Recognition of a pyridoxamine 5'-phosphate oxidase domain by a minibinder

A phenylalanine, set on a strand near a short helix and its flanking loops, marks the site studied here. It belongs to a pyridoxamine 5'-phosphate oxidase N-terminal domain-containing protein from Planctomycetia. Every structure and binding outcome below is a computed prediction, not an experimental measurement.

Target: MDSQVGQELVRLIRDHRTASLGTVLDGHPLVTLILFNPKLDLSGFDIHISRLAQHTKALAQNPKAALMIAQPDNHTRNPQTLARLSIQGYAEPIHPDGPAYEEARESYLQRFPQSAVNFDLGDFFLVRIHPASARLITGFGKIYDLSAEDMTSLARQTHGLE

Starting binder, 83 residues: SLVPILENIIFTLQEFGEGLPKDSLRTIIRVLLRHGVKLPGIEMKDVDKEEVLSVYTIKELVEILEARHAVEVPKDEAERKLN

The predicted pose of the binder on its target:
């Protein structure tokens, strides 16, 4: 709706390369730190995970996932005012033989070139988290409840992540 | 820069090393040699030999990589970051 909201959303995602990944393992919430690569239109958030990781086991049991991306606390303001985005969605593996794999890999490696070796390891694979809904809290204290369509519309309006 | 590559590999070995498939560990060794990291007792011509995976434990390999990492970071930055 508001071009300022889209700019805040895109900036928060662009400027922060890690998220808290929420998954469910054996019926309990599990939160882990993860690197992520957003699609330009924010229709997906790509992660590159090992079959050995707890969150990978969790996603195999239950594909529901959450991502939380937050402005770091630099101790100059009330931490309740930190900008943050909480996403709920669903994980989908990106198969290496599928049509989306090479573009996703190349895009991920543009953001994280140091991860190139992990793409050569057979126990690592790409997963795309598809947003279903999100809550954005801006640094100015405003709260926005966003649908997946709202996120893609705002990304299109602001011309995405570059 | 070699620094983020070393950091990524060190993390991968520390987190998953004991569970890594042999082919994955061999690939890591090949990548390290390709980037000019010396691994005493291992040369590129020998990477495909079975005994290459017996030269170092995961802990020993990490120690070699941490030593190389310290050389690659500027000394004043390395001292601030390692202390």
């Amino acid at each position: 709706m508001d071009s300022q909201v889209g700019q805040e959303l895109v900036r928060l995602i662009r400027d922060h390369r890690t998220a808290s990944l929420g998954t469910v393992l054996d019926g309990h919430p599990l939160v882990t730190l993860i690197l992520f690569n957003p699609k330009l239109d924010l229709s997906g958030f790509d992660i590159h995970i090992s079959r050995l990781a707890q969150h990978t086991k969790a996603l195999a049991q239950n594909p529901k996932a959450a991502l939380m991306i937050a402005q770091p606390d630099n101790h100059t303001r009330n931490p309740q005012t930190l900008a943050r985005l909480s996403i709920q969605g669903y994980a989908e593996p990106i198969h290496p033989d599928g049509p989306a794999y090479e573009e996703a890999r190349e895009s991920y490696l543009q953001r994280f070139p140091q991860s190139a070796v992990n793409f050569d390891l057979g126990d690592f694979f790409l997963v795309r988290i598809h947003p279903a809904s999100a809550r954005l809290i801006t640094g100015f204290g405003k709260i926005y409840d966003l649908s997946a369509e709202d996120m893609t519309s705002l990304a299109r309006q602001t011309h995405g992540l570059e | 820069s070699l620094v983020p590559i070393l950091e990524n590999i060190i993390f991968t070995l520390q987190e998953f090393g004991e569970g890594l498939p042999k082919d994955s560990l061999r690939t890591i060794i090949r990548v390290l040699l390709r980037h000019g990291v010396k691994l005493p007792g291992i040369e590129m011509k020998d990477v495909d030999k079975e005994e290459v995976l017996s030269v170092y434990t995961i802990k020993e390999l990490v120690e070699i990589l941490e030593a190389r990492h310290a050389v690659e970071v500027p000394k004043d930055e390395a001292e601030r970051k390692l202390n």

The binder presents its first two helices and their connecting loop to the surface around that phenylalanine, target F124. Each mutant is made from and compared with the template, the best design so far.

Mutant 1. P4N replaces a proline in binder helix 1 that rests against target Q114. The substitution reduces predicted affinity for the target. Asparagine only grazes Q114, and binder I9 loses contact with target V117. The compact proline ring probably helps seat this end of the helix.

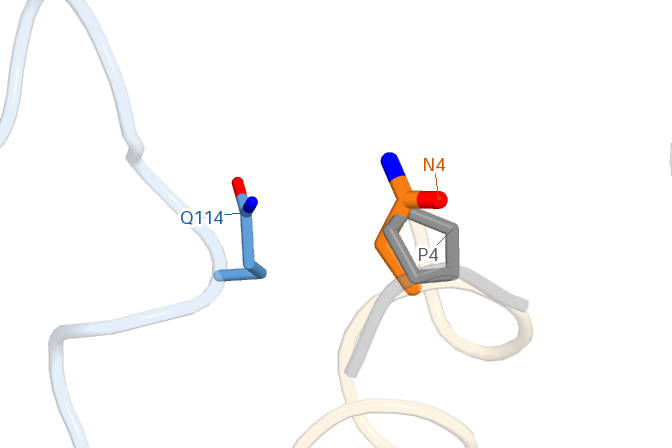
P4N beside target Q114, with the old side chain gray, the new one orange and target residues blue. In every panel, a dashed line is a polar contact in that particular model; the discussion ignores those that don't recur across predictions.

Mutant 2. N8D is paired with L20I. In helix 1, N8 lies against target Q114 and hydrogen-bonds to its backbone and to target N118, while loop residue L20 brushes target L52 and D123. Predicted engagement of the target wanes sharply, and no reliable binding mode emerges. Aspartate lacks asparagine's hydrogen-bond donor, a plausible cause, although L20I may contribute.

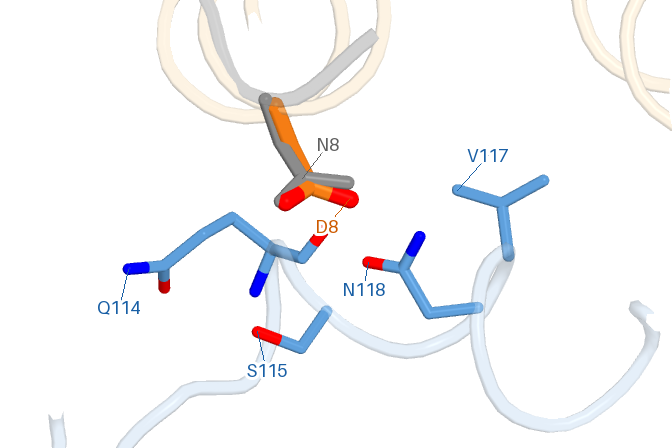
N8D near target Q114, S115, V117 and N118, overlaid on the template's pose.

Mutant 3. N8T alters the same hydrogen-bonding residue, and S24I replaces a helix 2 serine that touches target L121 and hydrogen-bonds to target D123. The pair is likely a major setback, leaving the binder's placement uncertain. Threonine may be too short to stand in for N8, and isoleucine has no hydroxyl, but their effects cannot be separated.

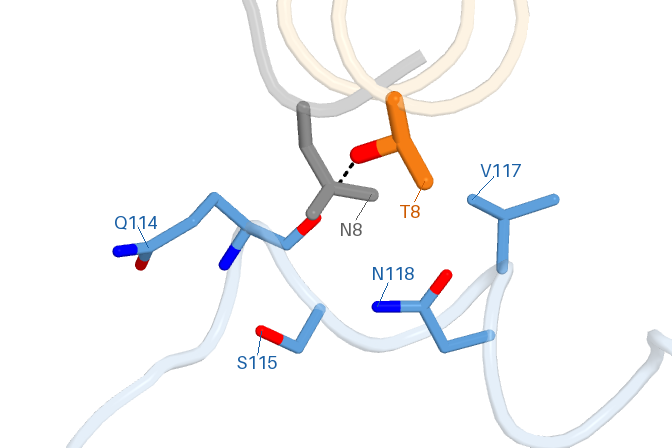
N8T with target Q114, S115, V117 and N118.

Mutant 4. G19K adds a side chain at the end of helix 1, where glycine just reaches target L52. With lysine present, the binder's grip is expected to stay about the same, so the template stands. Lysine lies against L52, but binder I9 and T12 lose contact with target V117 and F124, respectively. Gain and losses may cancel.

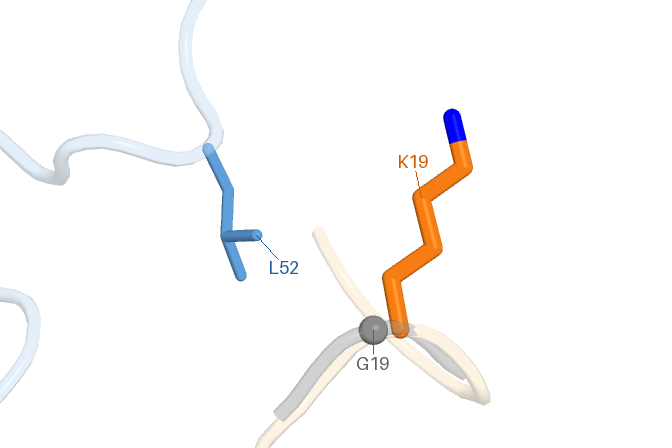
G19K beside target L52.

Mutant 5. I5P and I9A change two helix 1 isoleucines, the first skimming target Q114 and the second resting on target V117. What they produce is much weaker predicted binding, with no dependable docking position. Proline may distort the helix, and alanine offers less nonpolar surface; either could be responsible.

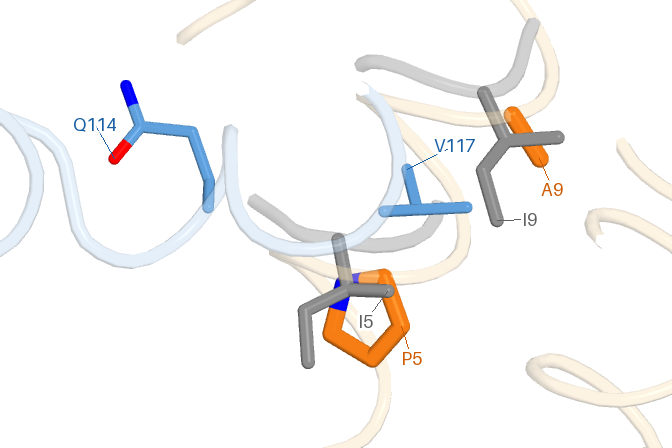
I5P and I9A near target Q114 and V117, overlaid on the template's pose.

Mutant 6. T12Q replaces a helix 1 threonine that hydrogen-bonds to target N118 and touches target F124. The substitution greatly reduces predicted affinity, and the complex is no longer modelled with confidence. A long, polar side chain presumably fits poorly so close to the aromatic ring.

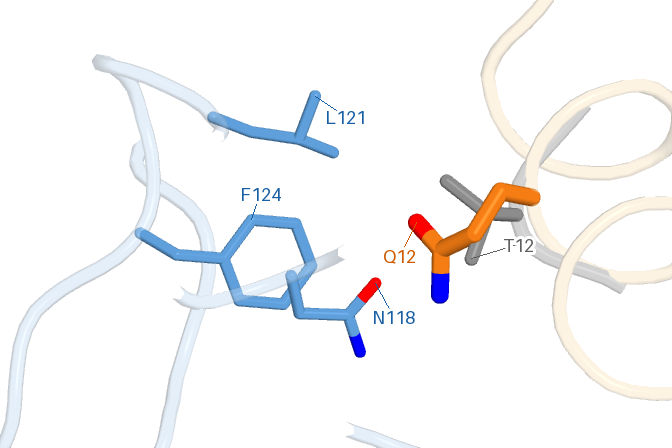
T12Q with target N118, L121 and F124.

Mutant 7. F16K replaces the helix 1 ring that nestles among target S50, L52, A53 and F124. Computed engagement falls steeply, leaving no trustworthy arrangement of the partners. Lysine probably fails to cover this largely nonpolar patch, and burying its charge there would be costly.

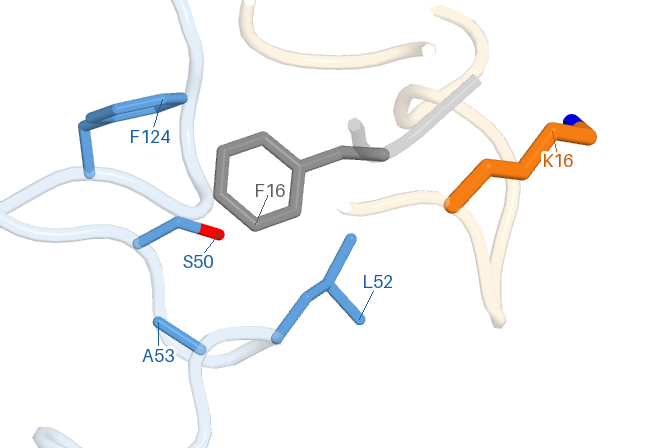
F16K among target S50, L52, A53 and F124, overlaid on the template's pose.

Mutant 8. P21D changes a loop proline lying against target D123, and I28L a helix 2 isoleucine touching target L121. The pair is likely an improvement and becomes the template. L28 reaches target V117 as well as L121, and binder L20 settles against D123, while binder I9 parts from V117 and binder T27 from target D120. D21 brings a negative charge close to D123, so leucine's wider reach is the more plausible benefit, though neither swap is tested alone.

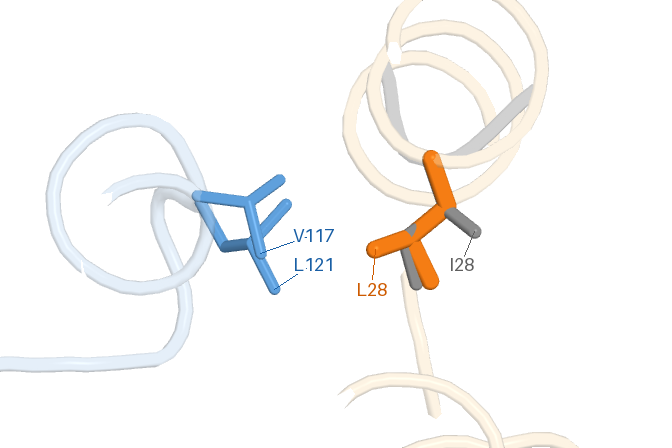
I28L with target V117 and L121.

Mutant 9. N8H replaces only the asparagine that bonds to the target's Q114 backbone and N118. With histidine present, the binder's hold is predicted to loosen drastically, and its position becomes doubtful. Taken with the earlier N8 mutants, this suggests that the site needs the particular size and bonding geometry of asparagine's amide.

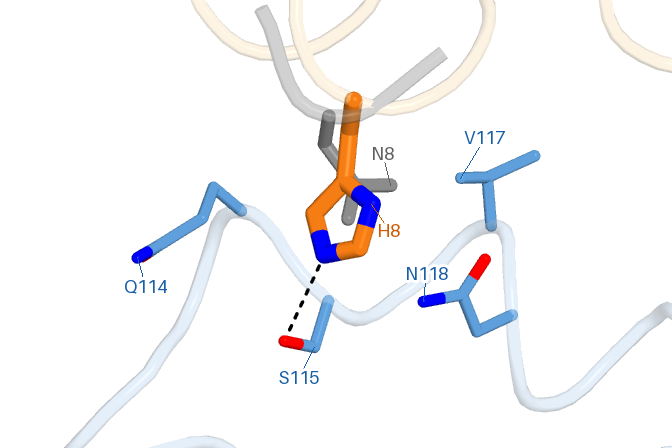
N8H with target Q114, S115, V117 and N118.

Mutant 10. G19F returns to the glycine at the edge of target L52. What it produces is far weaker modelled binding, without a credible bound structure. Since lysine is tolerated here on the earlier template, glycine seems not to be essential; a rigid ring may crowd a space that a flexible chain can escape.

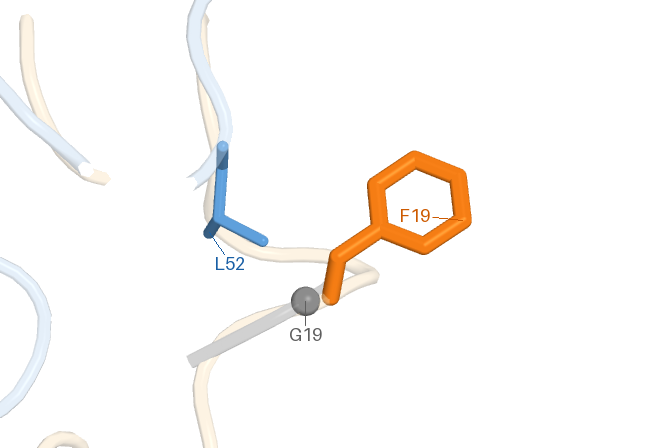
G19F beside target L52.

Mutant 11. S24L replaces the serine that touches target L121 and hydrogen-bonds to target D123. The substitution strongly reduces predicted affinity, and no convincing complex results. Like the isoleucine tried earlier, leucine probably crowds the carboxylate while offering it no hydrogen bond.

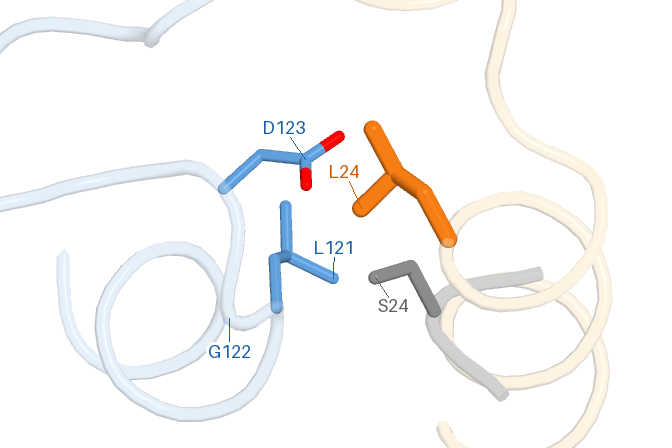
S24L with target L121, G122 and D123.

Mutant 12. N8D again alters the partner of target Q114 and N118, now alongside L28A, which shortens the leucine spanning target V117 and L121. Predicted engagement drops steeply, and the binder cannot be placed reliably. The loss of a hydrogen-bond donor, of nonpolar bulk, or of both could explain this.

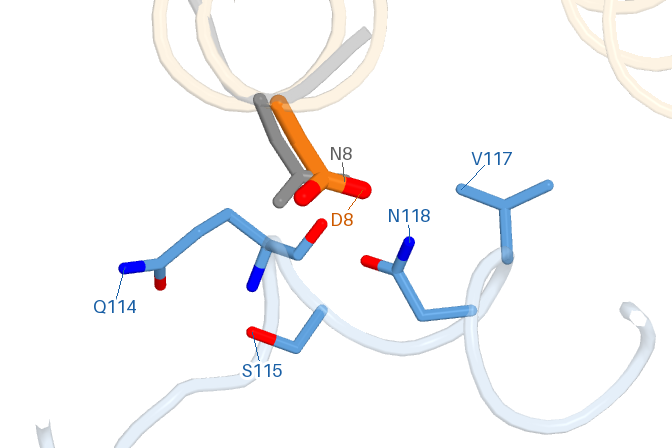
N8D near target Q114, S115, V117 and N118, overlaid on the template's pose.

Mutant 13. D23E lengthens a helix 2 residue that has no lasting contact with the target. The swap is likely a wash and is not kept. Glutamate also stays clear of the target, which fits the outcome, although binder I9 regains its contact with target V117.

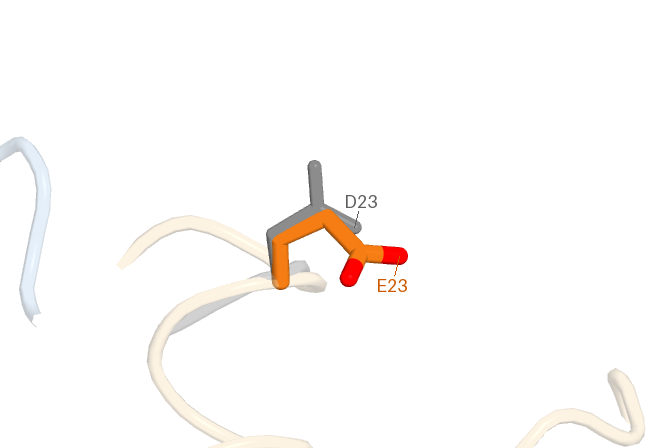
D23E, with no target residue near enough to be drawn.

Mutant 14. T12I revisits the threonine that bonds to target N118 and touches target F124. With isoleucine present, the binder's hold is expected to tighten, and this mutant becomes the template. I12 gives up both contacts and leans on target L121, while binder L20 leaves target D123. Unlike glutamine, isoleucine keeps threonine's branched shape, and its added nonpolar surface apparently outweighs the lost hydrogen bond.

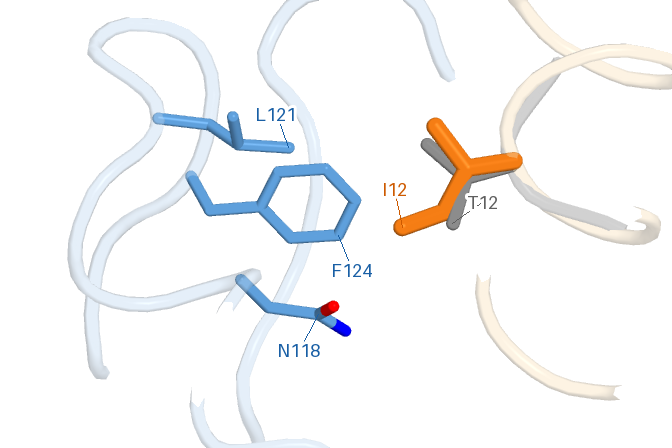
T12I with target N118, L121 and F124.

Mutant 15. D21Y replaces the loop aspartate that sits close to the like charge of target D123. What it produces is much tighter predicted binding, and it is carried forward. Y21 lies against target R51, G122 and D123, hydrogen-bonds to R51, and bonds through its backbone to D123. Elsewhere, the backbone of binder G19 bonds to R51, binder I12 reaches target F124, and binder L20 returns to D123, though binder N8 no longer presses against target Q114. Relief of repulsion and a broad ring that can also hydrogen-bond probably both contribute.

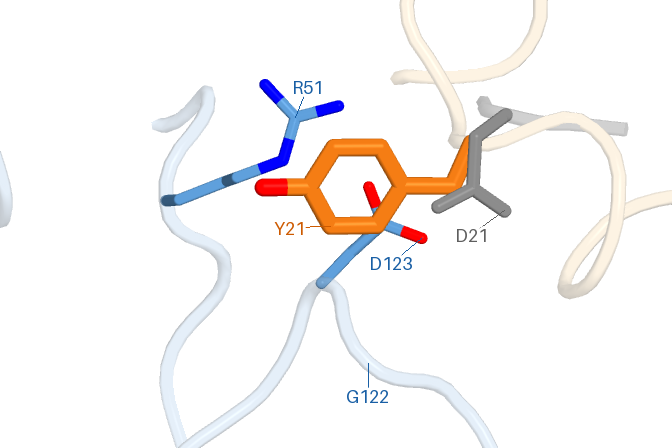
D21Y with target R51, G122 and D123.

Mutant 16. Y21S removes the ring that spans target R51, G122 and D123. The substitution greatly reduces predicted affinity. Serine makes only glancing contact with D123. Since it too is uncharged, tyrosine's advantage appears to depend on its surface and reach, beyond the removal of a negative charge.

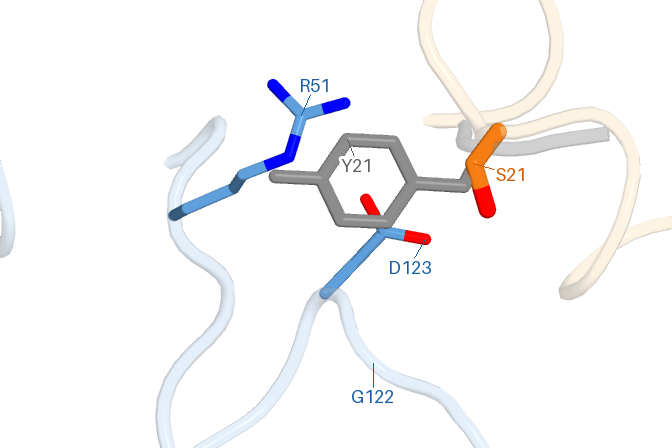
Y21S with target R51, G122 and D123.

Mutant 17. S24D puts an acid in place of the serine that touches target L121 and bonds to target D123. Computed engagement wanes severely. D24 still meets L121 and hydrogen-bonds to the backbone of target G122 and D123, but its charge lies near the D123 carboxylate, and binder Y21 loses its backbone bond to that residue. Repulsion probably outweighs the new bonds.

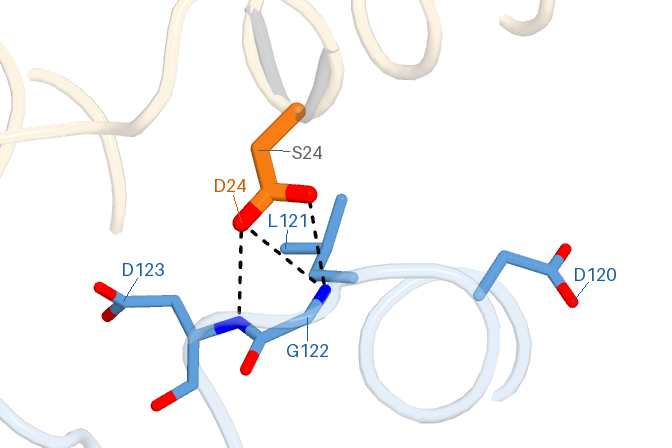
S24D with target D120, L121, G122 and D123.

Mutant 18. L20R and Y21T change neighboring loop residues, the leucine resting on target D123 and the tyrosine spanning target R51, G122 and D123. The pair is likely a setback. R20 touches target L121 and forms a salt bridge with D123, but T21 makes no sustained contact. Binder G19 loses its bond to R51, and binder S24 lets go of L121 and D123. The salt bridge apparently cannot repay these losses, though the value of L20R alone is unknown.

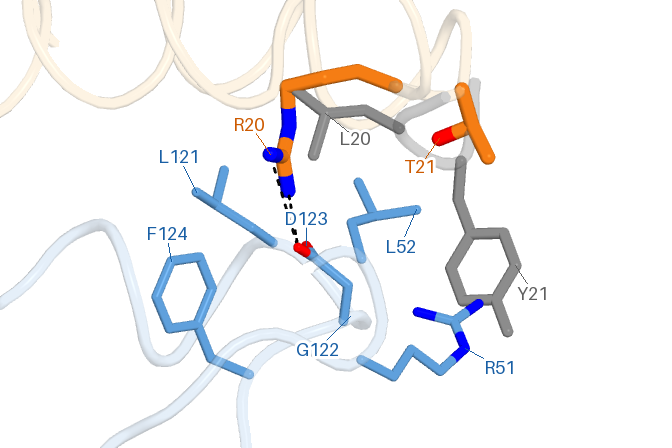
L20R and Y21T with target R51, L52, L121, G122, D123 and F124.

The best design overall is mutant 15, which differs from the start by T12I, P21Y and I28L. Its interface is modelled with confidence, and its predicted binding is far better than that of the starting binder.

Final binder: SLVPILENIIFILQEFGEGLYKDSLRTLIRVLLRHGVKLPGIEMKDVDKEEVLSVYTIKELVEILEARHAVEVPKDEAERKLN

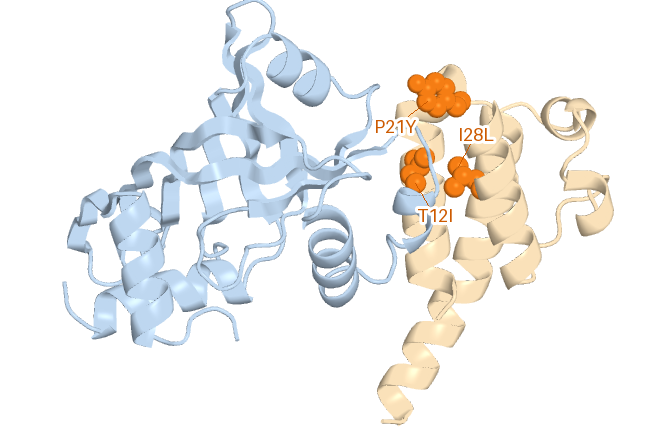
The final complex, with the target pale blue, the binder pale orange and the side chains that differ from the start as orange spheres.

The predictions favor a nonpolar center bordered by well-placed hydrogen bonds. In the center, binder F16 covers target S50, L52, A53 and F124, and a branched nonpolar residue at position 12 meets target L121 and F124. Binder L28, T27 and V31 complete the cover over target V117 and L121. At one border, the predictions favor proline at 4 against target Q114 and asparagine at 8 for the Q114 backbone and target N118. At the other, they favor tyrosine at 21 across target R51, G122 and D123, with a small, neutral hydrogen-bond donor at 24 for D123. They disfavor acids near D123, a small side chain at 21, nonpolar bulk at 24, a rigid ring at 19, and long polar or charged side chains at 12 and 16.